Q: The target is a RelE/ParE family toxin from a type II toxin-antitoxin system in Sphingosinicellaceae, possibly just one domain of it: MPRLRLTAATRRDLDAIYDHGFVTFGQATADRYAAMLVATAQSLLAFPLMGPEVPGRNPPLRRFSAESHVIYYRPDADGILVTRVLHARMATRGRV

The starting binder is a nanobody: QVQLQESGGGLVQAGGSLRLSCAASGRNFSIYPMGWFRQAPGTEREFVAAINWIVGITYYADSVKGRFTISIDKAKNTVYLQMNSLKPEDTAVYYCAAAVELPSGRREEYWGQGTQVTVSS

Predicted starting complex, target first:
Amino acid sequence: MPRLRLTAATRRDLDAIYDHGFVTFGQATADRYAAMLVATAQSLLAFPLMGPEVPGRNPPLRRFSAESHVIYYRPDADGILVTRVLHARMATRGRV
Amino acid sequence: QVQLQESGGGLVQAGGSLRLSCAASGRNFSIYPMGWFRQAPGTEREFVAAINWIVGITYYADSVKGRFTISIDKAKNTVYLQMNSLKPEDTAVYYCAAAVELPSGRREEYWGQGTQVTVSS
């Protein structure tokens, strides 16, 4: 059964995103944004080709923009591994 | 098992519009994301647009944002791609794709045969 797996770094990324959203915009906004990120990751699990490859990465790495953040992930035999979720202004080839 | 049928391709002048349709048929499946990819000669197949069937969240490649709109008709198991302000660079074979969960729990990807879109200058 394909699985959505998160690195420790991704879990920290998601926690930071939620905390910022909660403090800045309130719980309702933070919850809605987190749900959007989860729904997007589930869509990538179901359809991994949605995100283009990041050039020059071994093993191959894909990325997909979700509002203000970019989800970095690797498809594999077990589903996908999400490696980072970075703000779009901070997202670069060297930070993942 | 699951079949995807595209329609709506053709020849159009730059600045024009086309609407693509893709109907999913078959039995005993649940649809997850469904959407569109395209491939021009000598290039890799690239993502265009998709919609999460369950929650309705839409996704677009940067190159088509603001010009293309994806939508669904759940009663007909059909996804649409409204393509406005077409450019010669949009010329490609457009493929409908669906991620489907079978009763076994296995996830499978299904692809249509493709429909040609040609944008003349």

How does it sit on the target?

A: Every structure here is a computed model, and every binding outcome is a prediction drawn from such models. With each chain numbered sequentially, the nanobody covers a target helix carrying T40, S43 and A46, the following loop with F47, L49 and M50, and strand residue F64.

Target F47 is surrounded by binder P33 in CDR1, F37 in the framework, and A97 and A99 in CDR3. The binder's own F47, another framework residue, rests on target M50 and F64. In CDR2, N52 and Y59 hydrogen-bond to target S43, and I57 touches target M36.

Q: How would you describe the impact of A98L on binding?

A: Negative, most likely. Binder A98, in CDR3, only grazes target F47, and with leucine there the model finds no convincing placement for the nanobody. The larger side chain may disturb the loop's shape, but there are no reliable contacts to confirm that.

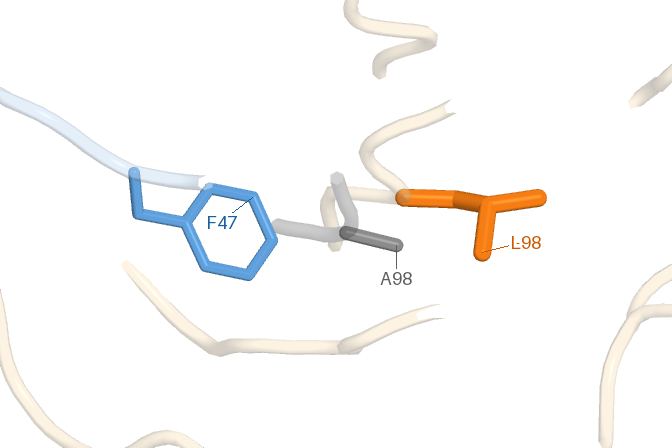
A98L near target F47, with the old side chain in gray, the new one in orange and target residues in blue. Dashes in these pictures mark polar contacts in a single prediction; the text follows the consensus of the predictions, so the two can differ.

Q: Would you keep the R107S variant or drop it?

A: Either way; predicted binding hardly shifts. In CDR3, R107 brushes target P2 and L45, while serine brushes only P2. Elsewhere, binder Y59 gains hydrogen bonds to the helix backbone, and P33 and F37 lose some packing. The arginine seems to contribute little here, and the starting design remains the running best.

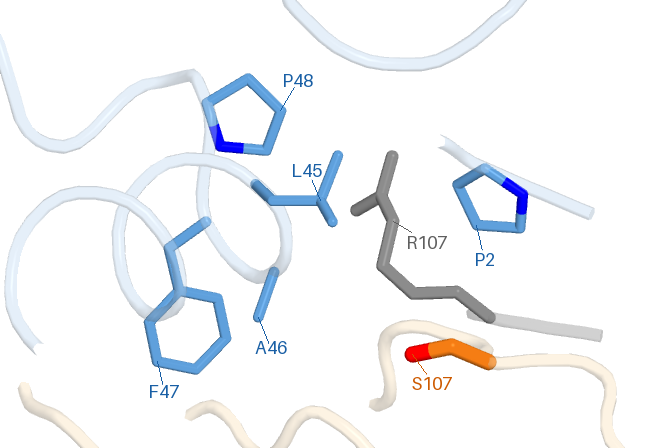
R107S beside target P2, L45 and A46.

Q: Before I put E109Y on the order sheet, tell me: does it hurt binding to the target?

A: No, it's predicted to be essentially neutral. The CDR3 glutamate barely reaches target A46, F47 and P48, whereas tyrosine lies against them. Binder P33 meanwhile loses touch with target S43. Extra packing alone apparently earns little here, so the swap is left behind.

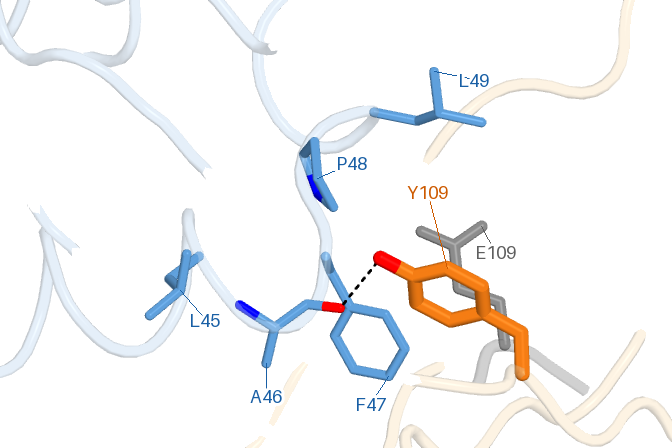
E109Y beside target A46, F47 and P48.

Q: How would you describe the impact of Y59V on binding?

A: Strongly negative, most likely. Binder Y59 lies across target T40, S43, M50 and F64, offering both a broad ring and a hydrogen-bonding hydroxyl. Valine has neither, and the modelled complex becomes unreliable. That suggests this CDR2 tyrosine is an anchor.

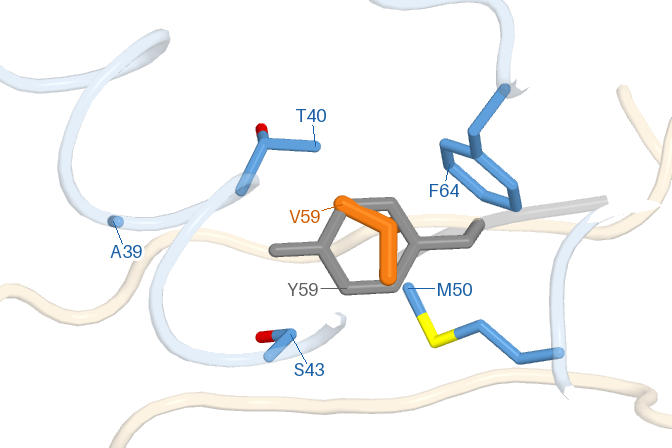
Y59V facing target T40, S43, M50 and F64.

Q: Would you keep the V55I variant or drop it?

A: Either way; computed binding stays about level. The longer CDR2 side chain turns a glancing touch on target A39 into proper packing, while binder Y59 loses its hydrogen bond to target S43. With no net gain, valine stays.

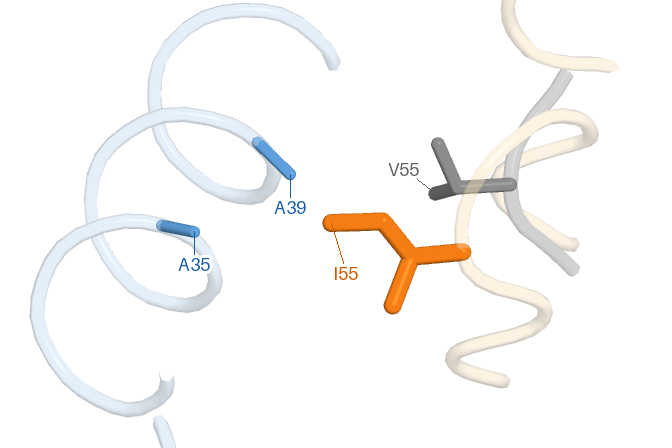
V55I near target A35 and A39.

Q: Before I put Y59T on the order sheet, does it hurt binding?

A: Yes, predicted binding suffers. Threonine has a hydroxyl, but it is short and branched like valine, and again no trustworthy binding arrangement emerges. It probably cannot span the distance from the target helix to M50 and F64 as tyrosine does.

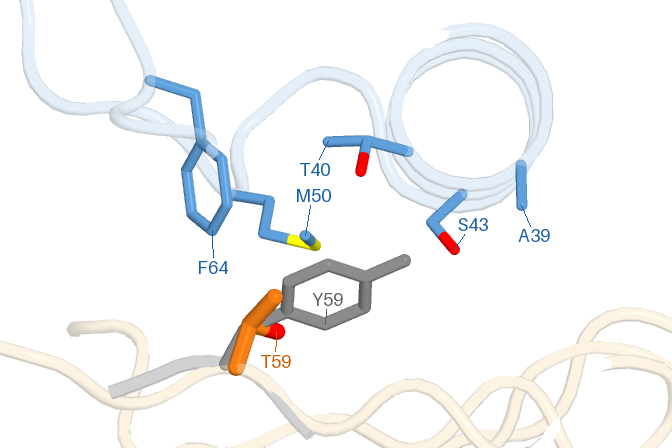
Y59T facing target T40, S43, M50 and F64.

Q: What impact does A97L have on binding?

A: Negligible, most likely. Alanine and leucine both press against target F47 from the base of CDR3, but with leucine, binder F37 loses its contact with that ring. The swap may simply trade one hydrophobic contact for another, and alanine stays.

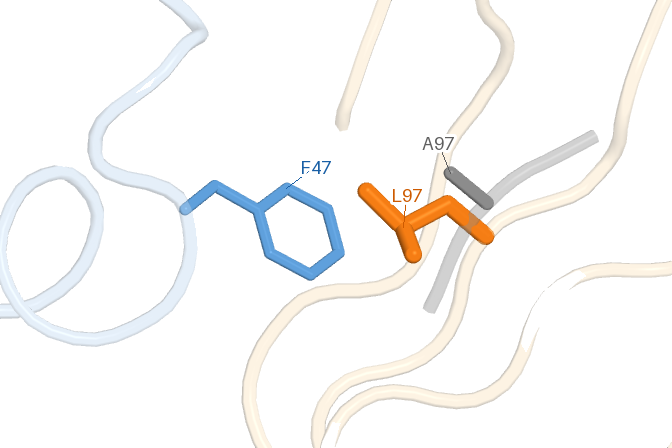
A97L next to target F47.

Q: Would you keep the R107H variant or drop it?

A: Either way; the prediction barely moves. Like serine, histidine keeps a faint touch on target P2 and gives up the one on L45. Binder P33 also slips off target S43. Position 107 looks tolerant, and the running best is still the starting design.

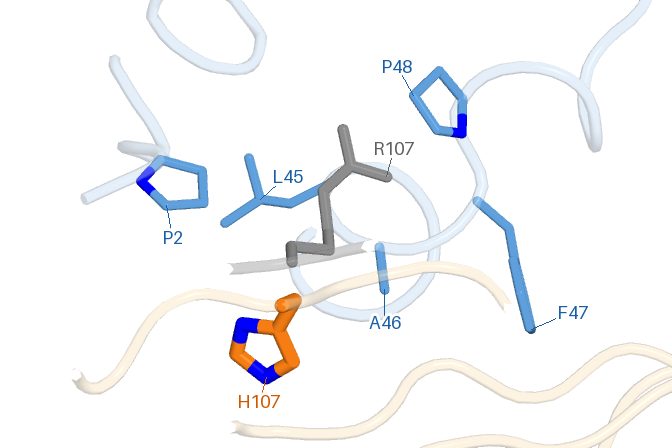
R107H beside target P2, L45 and A46.

Q: Before I order P33Y, tell me: does it hurt binding?

A: No, it's actually predicted to help. The CDR1 proline sits against target S43, A46 and F47. Tyrosine keeps that packing and adds a hydrogen bond to S43, so its ring and hydroxyl plausibly suit a patch that is partly greasy and partly polar.

Elsewhere, binder Y59 gains a hydrogen bond to the backbone of target A39, and I57 leaves target M36. Binder E44 also comes close to target E53, a pairing of like charges that would normally be unfavorable. On balance, P33Y becomes the running best.

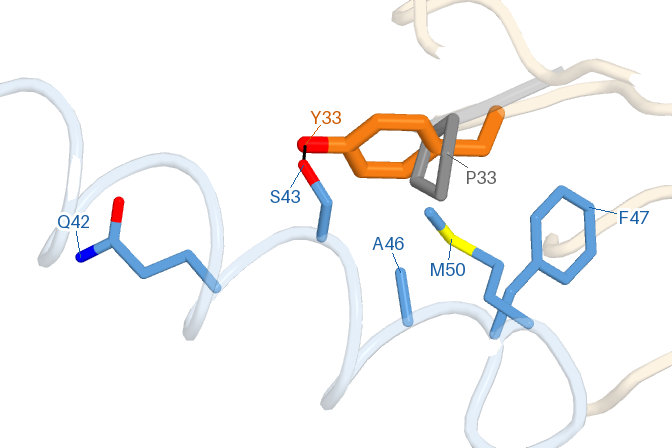
P33Y against target S43, A46 and F47.

Q: How would you describe the impact of adding E109R?

A: Positive, most likely. In the running best, binder E109 rests against target F47. Arginine instead hydrogen-bonds to the backbone of target L45 and A46 and packs against P48, while binder R107 picks up target M1.

These target residues end a helix, where exposed carbonyl oxygens tend to welcome a positive hydrogen-bond donor. That could explain why arginine helps where tyrosine's packing did not. The running best is now P33Y+E109R.

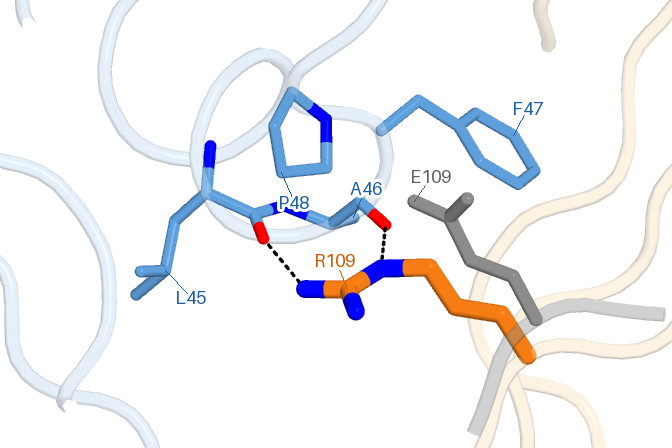
E109R beside target L45, A46 and P48.

Q: Would you keep the Y59Q variant or drop it?

A: Drop it; modelled binding suffers. Glutamine hydrogen-bonds to target T40 and touches T40, M50 and F64, but loses tyrosine's packing on S43 and its bond to the A39 backbone. A slim, flexible side chain seems a poor substitute for the ring.

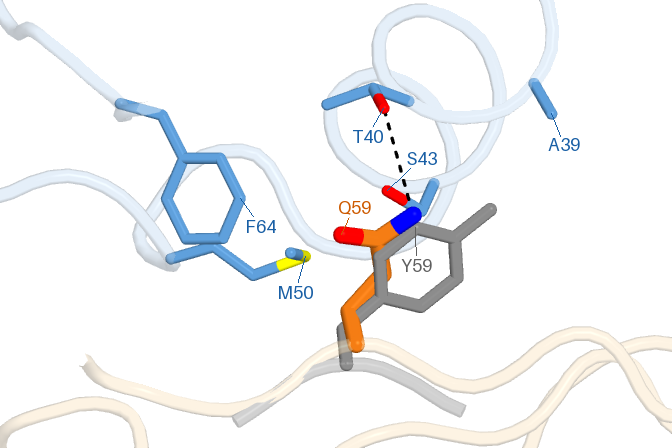
Y59Q among target A39, T40, S43, M50 and F64.

Q: Before A99Y goes on the order sheet, does it hurt binding?

A: No, the prediction is that it helps. In the running best, this CDR3 alanine contacts only target F47. Tyrosine keeps that contact and extends to target A46 and P2, although binder R107 loses its packing on P2. The ring probably covers nonpolar surface that a methyl group leaves open. P33Y+A99Y+E109R becomes the running best.

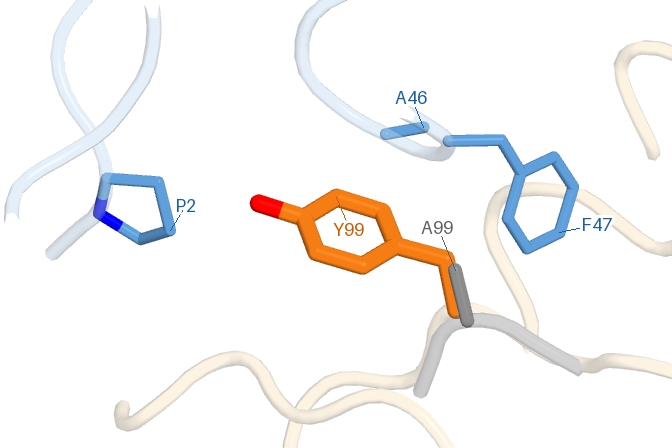
A99Y against target P2, A46 and F47.

Q: How would you describe the impact of I57F?

A: Negative, most likely. The CDR2 isoleucine now only skims target A39, and phenylalanine sits more fully against it. The contacts don't explain the decline, but more packing is evidently no guarantee of a better prediction. Isoleucine stays.

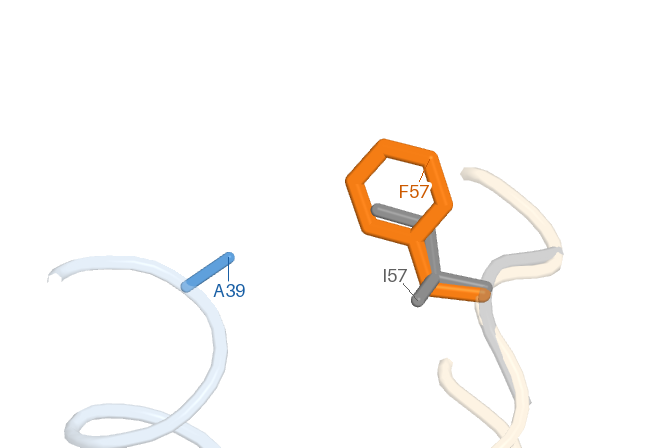
I57F next to target A39.

Q: Would you keep the Y59R variant or drop it?

A: Drop it; predicted binding suffers badly. Like glutamine, arginine hydrogen-bonds to target T40 and reaches M50 and F64, while losing the S43 packing and the A39 backbone bond. Length alone therefore seems insufficient, and placing a charge on this partly hydrophobic patch may add a further cost.

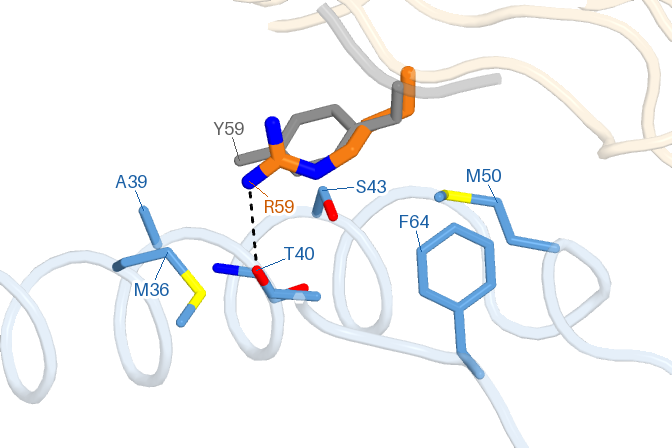
Y59R among target A39, T40, S43, M50 and F64.

Q: Before I order R109E, tell me: does it hurt binding?

A: Yes, binding is expected to suffer. Restoring glutamate removes the hydrogen bonds to the backbone of target L45 and A46, along with the P48 packing, and leaves just a contact with target F47. A carboxylate cannot donate to those carbonyls. The reversal indicates that arginine still matters with Y99 present, so it stays.

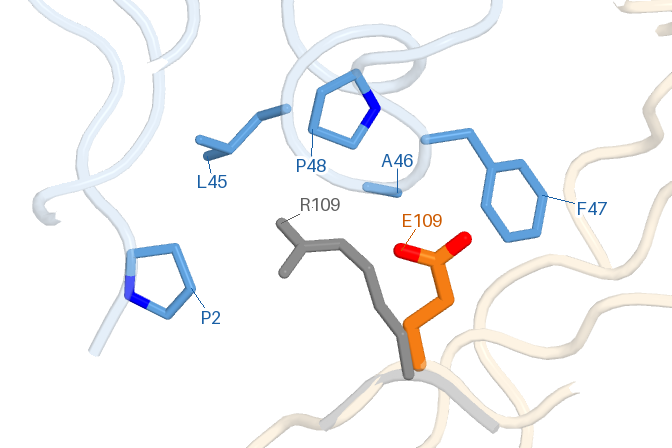
R109E beside target L45, A46, F47 and P48.

Q: What impact does A97W have on binding?

A: Strongly negative, most likely. Binder A97 tucks against target F47, and with tryptophan there the model no longer settles on a credible complex. Since leucine is tolerated in the starting design, the space may accept moderate growth but not a bulky double ring.

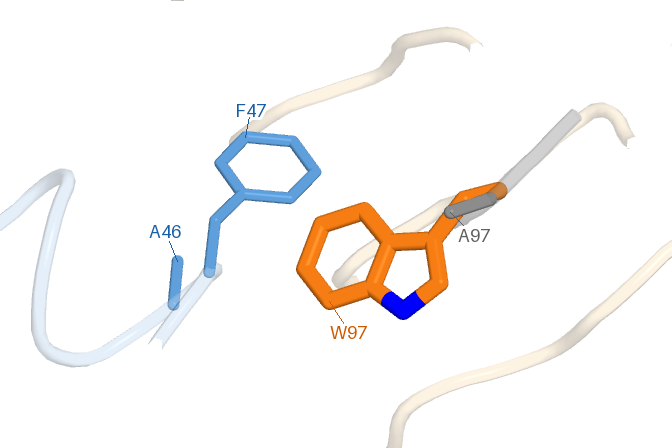
A97W near target A46 and F47.

Q: Which design comes out best overall?

A: P33Y+A99Y+E109R, which is predicted to bind far better than the starting design and has a confidently modelled interface. Its sequence is: QVQLQESGGGLVQAGGSLRLSCAASGRNFSIYYMGWFRQAPGTEREFVAAINWIVGITYYADSVKGRFTISIDKAKNTVYLQMNSLKPEDTAVYYCAAYVELPSGRRERYWGQGTQVTVSS

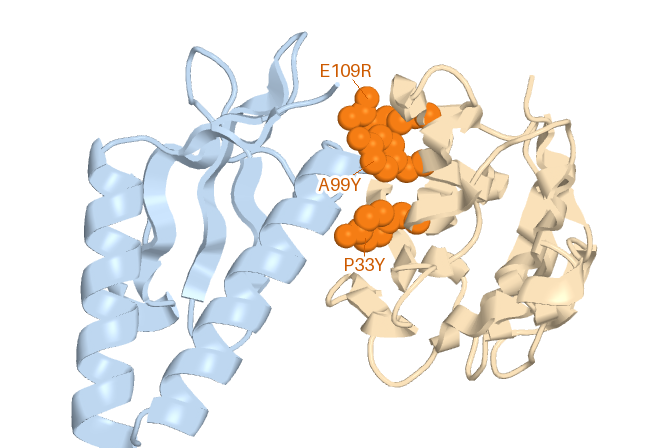
The whole final complex, with the target in pale blue, the binder in pale orange and the P33Y, A99Y and E109R side chains as orange spheres.

Q: What does this target want from a binder?

A: The predictions favor enclosing target F47 with aromatic and small nonpolar side chains, supplied here by binder Y33, F37, A50, A97 and Y99. The tyrosines at 33 and 99 also cover target A46, extending to S43 and P2 respectively. Binder F47 covers target M50 and F64, and Y59 bridges that patch to the helix, faring better than every replacement tried. At binder position 109, the models favor arginine, which can donate hydrogen bonds to the backbone of target L45 and A46.

They argue against replacing Y59, returning to glutamate at 109, or adding bulk in the form of tryptophan at 97, leucine at 98 or phenylalanine at 57. The swaps tried at binder positions 55 and 107 make little predicted difference. Binder E44 remains near target E53, a possible repulsion that no variant tests.